# Reading a Binder for a Cupin Barrel Protein, Mutation by Mutation

The target is a cupin 2 conserved barrel domain-containing protein, a member of a family named for its barrel of β-strands. The binder is an 84-residue minibinder built mostly of helices. Everything here, structures and outcomes alike, is computed; no binding has been measured in the laboratory.

Target sequence: MKKYSLQKMTRGWFIGDFSPACLKTKAAEAGVKLYKKGDYEEAHFHKVATEVTAIISGKAKVNGRRYGAGDILVIEPGECADFLALEDVRTVVIKIPGAPNDKFIKEGPGNAEHCNPHGGKRKPLPRRRL

Starting binder sequence: QPYQFYNYSDPQYRRFRRIYRAMARAVRRHGLSLSEVLQEYLNKSDEELLEFVRRLPGYQQYIRPLSEEEQRQFLEFLRQYLQR

Predicted starting complex, target first:
């Protein structure tokens, strides 16, 4: 049996394909998030992973609705969610599968119906334009 | 520290969020998503990430006027804003 410390983990993430990790894997990501009152996570979505967030303690507002201890949110790929801590909040977060670089910001005014990224061809960004 | 969320009333968070959204609109005019194009650069060095940011639409208007220290703080904002 090996002991690890949550304080040594990057942003509370302790299982996944990253370093440090207690268990390095692509199958899932697992973390503990500690929010102070007023902390905010911007509206974002995942392309690949389903996120499961269990509120262990405190109260939060997610997409304009209030949640508290014992609530478990399942957030599907392409579904946008923000997170506002209404008091100090602790959560456990699981993402399945573990996908690196899978967090994308909702980049439009208040419109969640089109959170899916464009699947089309990318144009190269301009070099030294201005 | 395991967590470094921004408080929603933090003036630096509000300023950098406005800059981010202005950049995102400029990038979107080219048919792209800022959060998508940044993904492969978030784990690179500050110099590599900043070099990429210099090539983005909106750099001259929104990022170049920042001091060097403010630009470095904006890169850390991007990493925090877009990572897990």
């Amino acid at each position: 049996m090996k002991k690890y410390s949550l304080q040594k983990m990057t942003r509370g993430w302790f299982i996944g394909d990253f370093s440090p990790a207690c268990l390095k894997t692509k199958a899932a990501e697992a973390g503990v998030k500690l929010y102070k009152k007023g902390d905010y996570e911007e509206a974002h979505f995942h392309k690949v992973a389903t996120e499961v967030t269990a509120i262990i303690s405190g109260k939060a507002k997610v997409n304009g609705r209030r949640y508290g201890a014992g609530d478990i949110l399942v957030i599907e790929p392409g579904e946008c969610a923000d997170f506002l801590a209404l008091e100090d909040v602790r959560t456990v977060v699981i993402k399945i599968p573990g996908a690196p670089n899978d967090k994308f910001i909702k980049e439009g005014p208040g419109n969640a119906e089109h959170c899916n990224p464009h699947g089309g061809k990318r144009k190269p960004l301009p070099r030294r334009r201005l | 520290q395991p967590y470094q969320f921004y408080n929603y009333s933090d003036p630096q968070y509000r300023r950098f969020r406005r800059i981010y959204r202005a950049m995102a609109r400029a990038v979107r005019r080219h048919g792209l998503s800022l959060s998508e194009v940044l993904q492969e650069y978030l784990n690179k060095s500050d110099e590599e990430l900043l070099e990429f940011v210099r090539r983005l639409p909106g750099y001259q208007q929104y990022i170049r006027p920042l001091s060097e220290e403010e630009q470095r703080q904006f890169l850390e904002f991007l990493r925090q804003y877009l990572q897990r």

In the starting model, the binder's N-terminal loop lies along the target's strand residues Val32 to Tyr35. Binder Tyr3 packs there, and binder Phe5 and Tyr8 reach toward target Asp39, Tyr40 and Glu41. On helix 1, binder Arg17 and Arg21 form salt bridges with target Glu42. Helix 2 and the loop before it meet target Phe104, Ile105 and Glu107, while at the C-terminus binder Arg84 pairs with target Glu29 beside Trp13 and Phe18.

Each variant below carries two mutations and is compared with the template, the best design so far. A variant replaces the template only if it is predicted to bind more tightly.

## Asn7Tyr + Val37Glu

This variant is predicted to bind more tightly than the starting design and becomes the template. In the N-terminal loop, binder Asn7 hydrogen-bonds to the backbone of target Lys37; Tyr7 packs on target Arg11 instead. On helix 2, Val37 has no steady contact, while Glu37 forms a salt bridge with target Arg122, a natural match of opposite charges. The pose also shifts, bringing binder Tyr6 onto target Leu34, Tyr35 and Lys36, so the gain can't be assigned to either mutation alone.

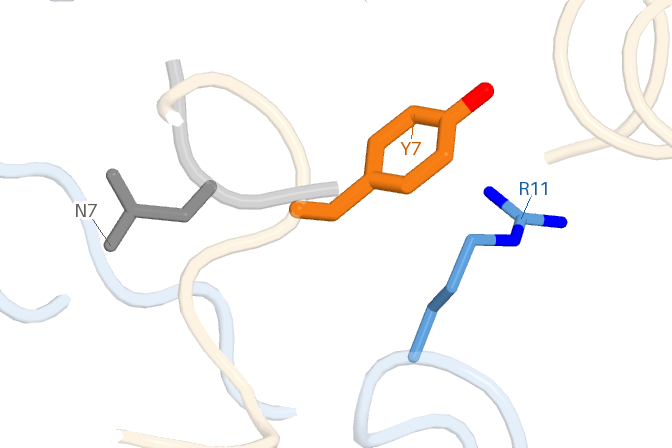
Close-up of Asn7Tyr, with the old side chain in gray, the new one in orange and the target's Arg11 in blue; the old binder is laid onto the new pose. Each close-up shows one of several predicted models, with close polar atoms joined by dashes; only those that persist from model to model count as bonds in the text.

## Tyr13Leu + Phe52Trp

The pair comes out behind in the prediction, and the template stays. Binder Tyr13, on helix 1, only grazes target Tyr40, and Leu13 has no steady contact. On helix 3, Phe52 packs on target Leu125, but Trp52 does not. Losing that greasy contact probably contributes, since new hydrogen bonds to target Glu107 elsewhere don't make up the difference.

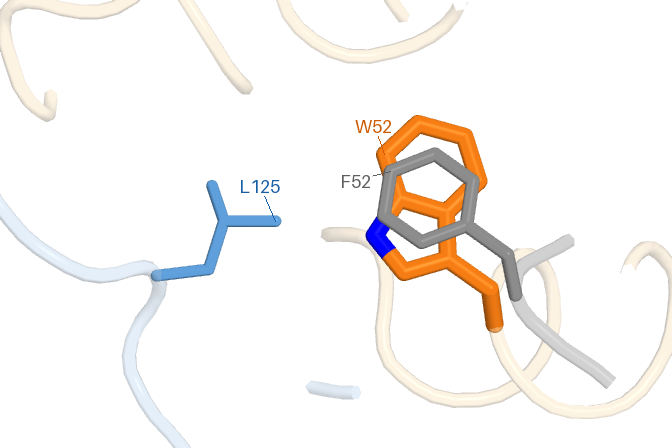
Close-up of Phe52Trp beside the target's Leu125.

## Arg28Leu + Arg55His

Here the predicted binding is far weaker, so the template is kept. Binder Arg28, on helix 1, packs on target Glu107 and forms a salt bridge with it. Leu28 packs on target Ile105 instead, and being uncharged it cannot replace the salt bridge, a likely part of the loss. Position 55, on helix 3, makes only slight contact with the target before and after. The pose shifts too, and binder Ser33 loses its hydrogen bond to target Glu107.

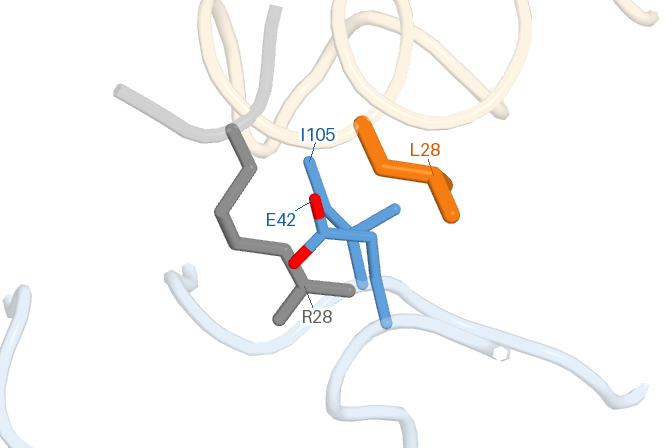
Close-up of Arg28Leu near the target's Glu42 and Ile105, with the old binder laid onto the new pose.

## Phe5Trp + Arg14His

This variant is predicted to bind much more weakly and is set aside. In the N-terminal loop, binder Phe5 packs on target Leu6, Gln7 and Leu34; Trp5 keeps only Leu34. On helix 1, Arg14 forms a salt bridge with target Asp39, and His14 has no steady contact. Histidine is usually uncharged near neutral pH, so a lost charge pair may matter as much as the poorer packing. The two effects can't be separated.

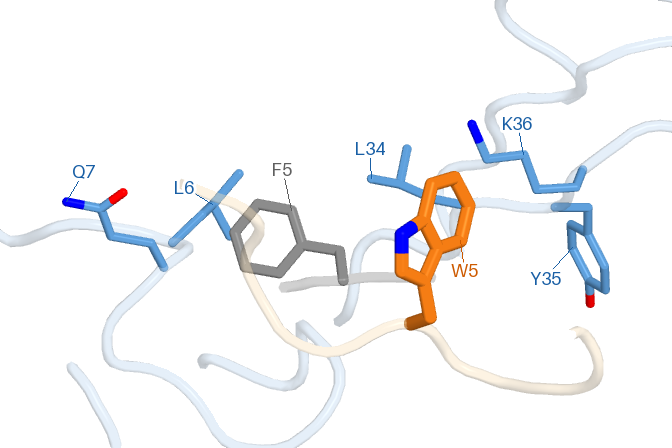
Close-up of Phe5Trp with the target's Leu6, Gln7, Leu34, Tyr35 and Lys36.

## Tyr6Val + Arg55Glu

A large predicted loss follows, and the template doesn't change. The ring of binder Tyr6, in the N-terminal loop, packs on target Leu34, Tyr35 and Lys36. Val6 touches none of them steadily, probably because it is too small. Glu55 on helix 3, like Arg55 before it, makes only marginal contact. Nearby, binder Arg14 loses its salt bridge with target Asp39, and Tyr7 moves from target Arg11 to Lys36.

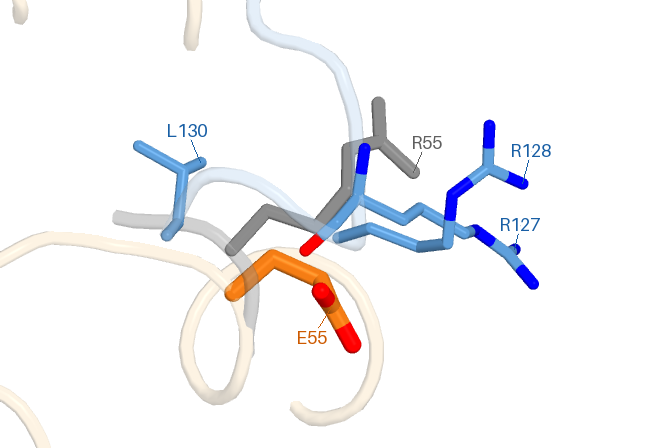
Close-up of Arg55Glu near the target's Arg127, Arg128 and Leu130.

## Gln60Glu + Arg84Glu

Predicted binding is weaker, and the template remains. Position 60, on helix 4, has no steady target contact with either residue. At the C-terminus, binder Arg84 packs on target Trp13, Phe18 and Glu29 and forms a salt bridge with Glu29, despite the like charge of target Arg11 nearby. Glu84 reverses the charge: it pairs with Arg11 and still packs on Trp13, but gives up Phe18 and Glu29. One salt bridge replaces another, so the lost packing is a plausible cost.

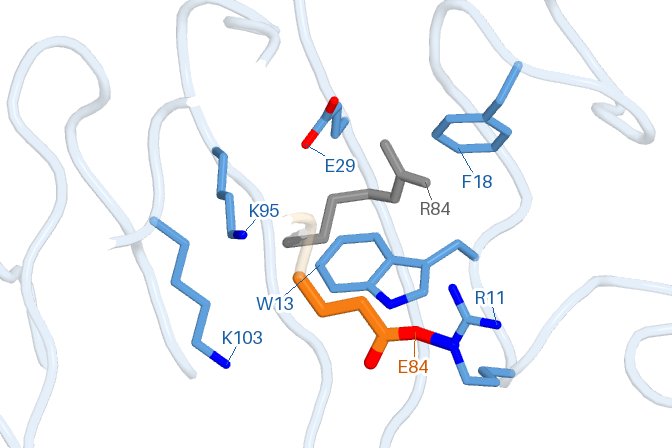
Close-up of Arg84Glu with the target's Arg11, Trp13, Phe18, Glu29, Lys95 and Lys103.

## Arg28His + Leu82Trp

This variant falls far behind in the prediction, leaving the template in place. His28 merely brushes target Glu107 and Gly108, where binder Arg28 has a salt bridge with Glu107. On helix 5, Trp82 keeps Leu82's packing on target Ile105 and adds a backbone hydrogen bond with Lys103. Around them, binder Tyr20 and Ser35 lose contacts with Ile105 while new hydrogen bonds reach Glu107. The weakened charge pairing at position 28 is one likely factor; the share due to Trp82 is unclear.

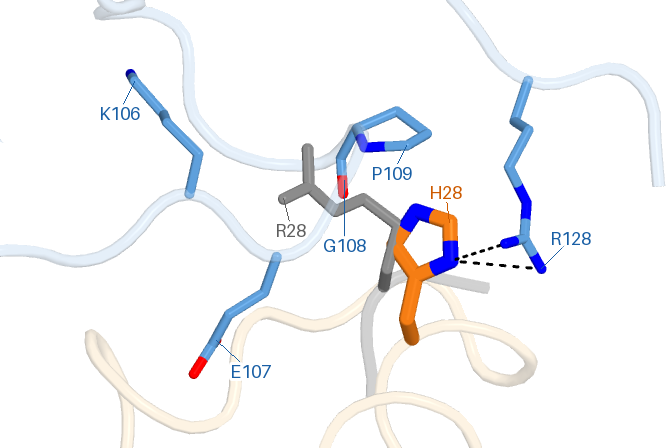
Close-up of Arg28His with the target's Lys106, Glu107, Gly108, Pro109 and Arg128.

## Gln39Tyr + Pro57Tyr

The variant is predicted to bind far more weakly, and the template carries on. On helix 2, binder Gln39 packs on target Asn101 and Phe104, and its side chain hydrogen-bonds to the backbone of Lys103. Pro57, in a loop, has no steady contact. With both tyrosines in place, the model no longer settles on a reliable bound arrangement, so there are no new contacts to interpret. Tyrosine's bulk and lack of an amide group may be a poor match at position 39.

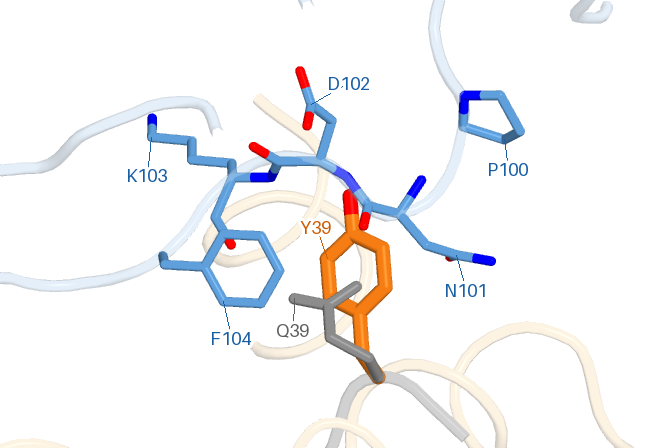
Close-up of Gln39Tyr, laid onto the earlier design's pose, with the target's Pro100, Asn101, Asp102, Lys103 and Phe104.

## Tyr8Lys + Arg55Trp

Predicted binding drops sharply, so the template is retained. In the N-terminal loop, binder Tyr8 packs on target Tyr35, Asp39 and Glu41 and hydrogen-bonds to Glu41. Lys8 forms a salt bridge with Glu41 but lies near the like-charged Lys103 and lacks an aromatic ring, which may explain part of the loss. Trp55 gains packing on target Arg127 and Leu130. The pose shifts, however, and binder Tyr6 loses target Leu34, Tyr35 and Lys36.

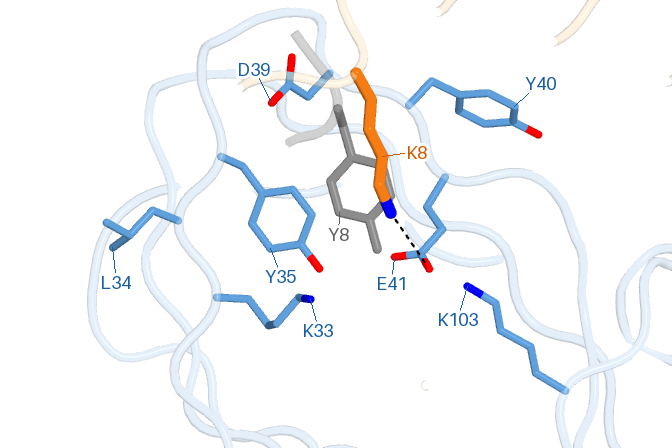
Close-up of Tyr8Lys with the target's Lys33, Leu34, Tyr35, Asp39, Tyr40, Glu41 and Lys103.

## Tyr7Phe + Leu32Ile

The prediction puts this variant behind the template, which stays. Binder Tyr7 packs on target Arg11, whereas Phe7 has no steady contact. In the loop between helices 1 and 2, Leu32 packs on target Arg122, Lys123 and Leu125; Ile32 exchanges Arg122 for Pro124. The lost contact with Arg11 fits the weaker result, although a few contacts gained elsewhere point the other way.

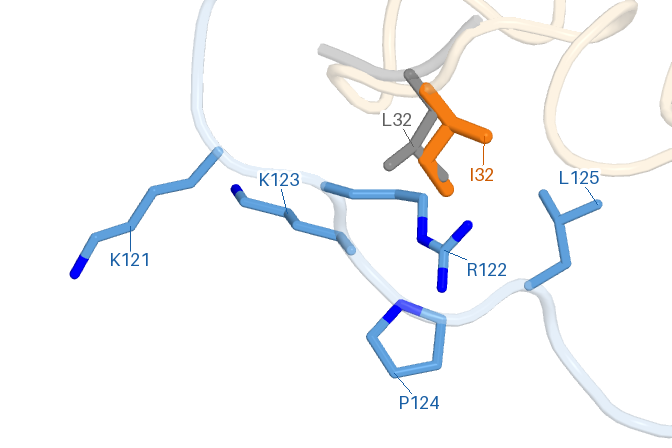
Close-up of Leu32Ile with the target's Lys121, Arg122, Lys123, Pro124 and Leu125.

## Phe5Tyr + Leu32Gln

These mutations leave predicted binding about the same, and the template is not replaced. Tyr5 leaves target Leu6, Gln7 and Leu34 and packs on Arg11, keeping an aromatic ring at the interface. Gln32 loses Leu32's contacts with target Arg122, Lys123 and Leu125. Either these changes matter little, or they offset one another.

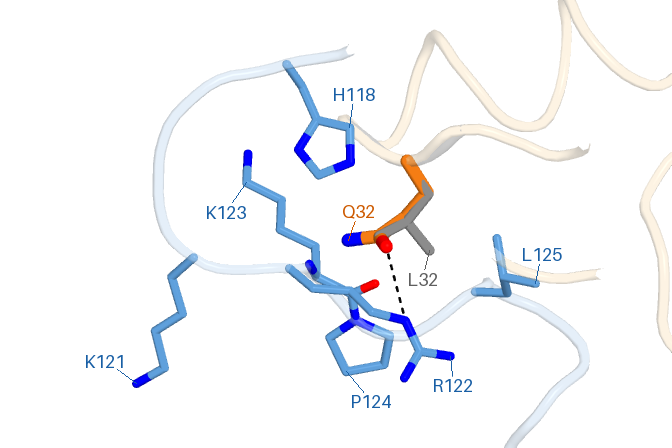
Close-up of Leu32Gln with the target's His118, Lys121, Arg122, Lys123, Pro124 and Leu125.

## Phe5Ile + Leu82Pro

Much weaker binding is predicted, and the template holds. Binder Phe5 packs on target Leu6, Gln7 and Leu34, and Leu82 packs on Ile105, but the variant has no dependable modelled pose in which to follow either position. Proline commonly disrupts helices, so Leu82Pro on helix 5 is a reasonable suspect. Losing the ring at position 5 may also contribute.

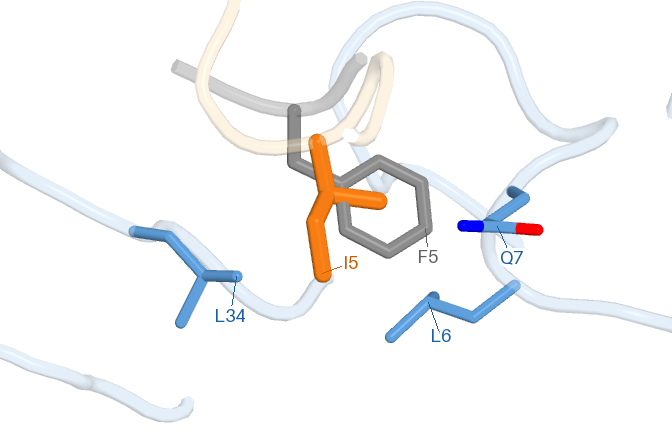
Close-up of Phe5Ile with the target's Leu6, Gln7 and Leu34.

## Glu36Ala + Arg84Met

The variant is predicted to bind more weakly, and the template is unchanged. On helix 2, binder Glu36 forms a salt bridge with target Lys47 and packs on Phe104; Ala36 keeps only the packing. Met84 still packs on target Trp13 and Phe18, and also on Arg11, but cannot form Arg84's salt bridge with Glu29. The loss of two charge pairs fits the result.

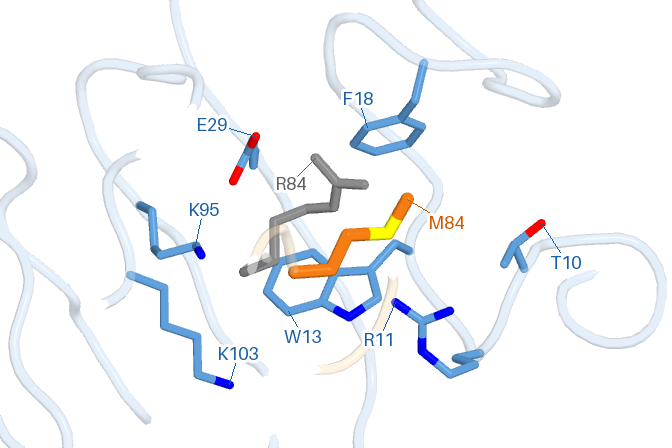
Close-up of Arg84Met with the target's Thr10, Arg11, Trp13, Phe18, Glu29, Lys95 and Lys103.

## Glu37Ala + Leu82Trp

This pair comes out far behind in the prediction, and the template stays. Ala37 packs on target Leu125 but gives up Glu37's salt bridge with Arg122. Trp82 moves from target Ile105 to Asn101 and Phe104, with backbone hydrogen bonds to Asp102 and Lys103. Meanwhile, binder Tyr20 loses Ile105 and Ser35 loses its packing on Phe104. Tryptophan's size may disturb this tightly shared patch, though the lost charge pair could also count.

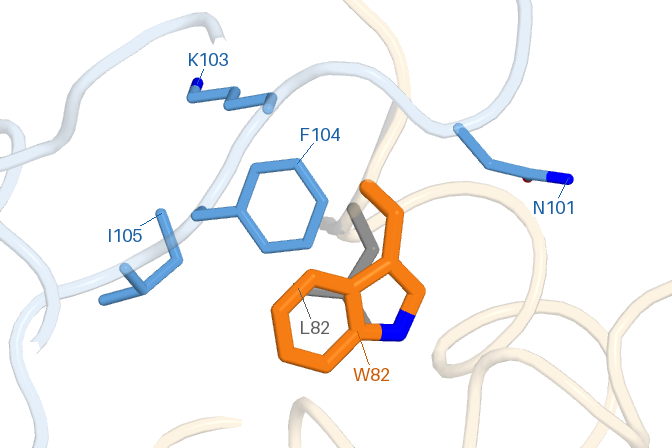
Close-up of Leu82Trp with the target's Asn101, Lys103, Phe104 and Ile105.

## His30Glu + Tyr81Trp

Weaker binding is predicted here, so the template remains. Near the end of helix 1, binder His30 packs on target Pro126, while Glu30 only skims Arg128 and Leu130. On helix 5, Trp81 keeps Tyr81's packing on target Ile105 and adds Glu42 and a backbone hydrogen bond to Lys103. The contacts do not clearly explain the loss.

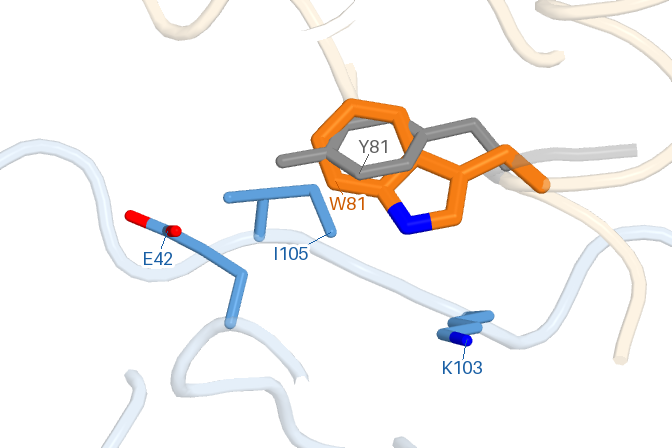
Close-up of Tyr81Trp with the target's Glu42, Lys103 and Ile105.

## Glu40Lys + Asn43Asp

This variant is predicted to bind more tightly and becomes the new template. Position 40, on helix 2, has no steady target contact before or after. In the following loop, binder Asn43 hydrogen-bonds to target Asn101, but Asp43 hardly meets it. Binder Gln39 now hydrogen-bonds to Asn101, and the backbone of Arg84 to Lys33. These modest exchanges don't establish why the prediction improves.

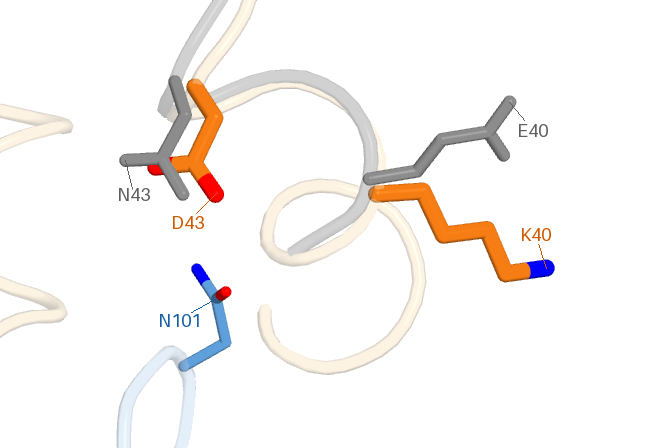
Close-up of Asn43Asp and Glu40Lys with the target's Asn101.

## Glu37Val + Arg84Gln

Against the new template, this variant is predicted to bind more weakly and is not kept. Binder Glu37 no longer has a steady contact in this template, and neither does Val37. Gln84 hydrogen-bonds to target Arg11 and still packs on Trp13, but loses Phe18 and Glu29. Being neutral, it cannot keep the salt bridge with Glu29, a likely contributor to the loss.

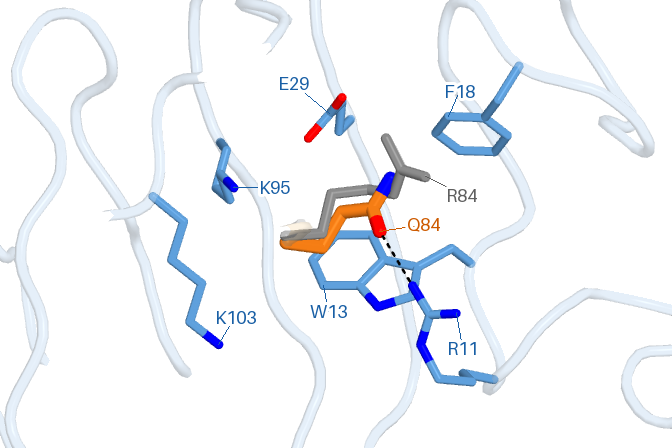
Close-up of Arg84Gln with the target's Arg11, Trp13, Phe18, Glu29, Lys95 and Lys103.

## Tyr8Phe + Tyr13Phe

The pair comes out ahead in the prediction and replaces the template. Phe8 keeps Tyr8's packing on target Tyr35, Asp39 and Glu41 while losing the hydrogen bond to Glu41. Phe13 has no steady contact, and Tyr13 had only a slight one. Keeping the ring at position 8 seems to matter more than keeping its hydroxyl, though Tyr13Phe may also contribute.

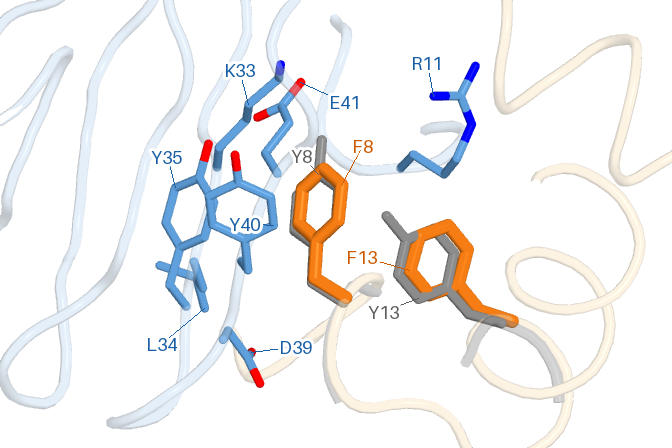
Close-up of Tyr8Phe and Tyr13Phe with the target's Arg11, Lys33, Leu34, Tyr35, Asp39, Tyr40 and Glu41.

## The final design

This last variant is the best design overall, predicted to bind far more tightly than the starting one. It carries Asn7Tyr, Tyr8Phe, Tyr13Phe, Val37Glu, Glu40Lys and Asn43Asp.

Final binder sequence: QPYQFYYFSDPQFRRFRRIYRAMARAVRRHGLSLSEELQKYLDKSDEELLEFVRRLPGYQQYIRPLSEEEQRQFLEFLRQYLQR

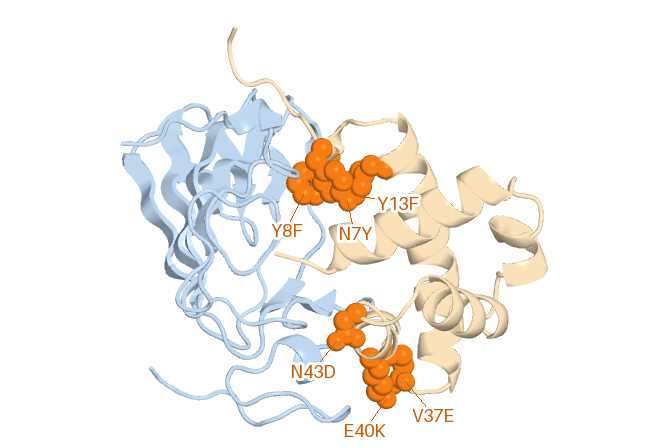
The whole final complex, with the target in pale blue, the binder in pale orange and the side chains that differ from the start as orange spheres.

## What this target wants from a binder

The predictions favor an aromatic N-terminal loop. Binder Tyr6 covers target Leu34, Tyr35 and Lys36, Tyr7 packs on Arg11, and Phe8 covers Tyr35, Asp39 and Glu41. At position 5, phenylalanine and tyrosine perform alike, while tryptophan and isoleucine appear only in much weaker variants.

Charge should match the target's. Arginine is favored at binder position 14, facing target Asp39, at 28, facing Glu107, and at 84, beside Glu29, Trp13 and Phe18. Every replacement tried at these positions belongs to a weaker variant. Glutamate at position 36 suits target Lys47; at 37 it is also favored, but its contact with Arg122 does not persist.

Around target Phe104 and Ile105, fit seems to count. Keep glutamine at binder position 39, tyrosine at 81 and leucine at 82, and avoid tryptophan at 81 or 82 and proline at 82. The benefit of Lys40 and Asp43 remains unexplained. Because mutations were always made in pairs, these single-position lessons are predicted tendencies, not isolated effects.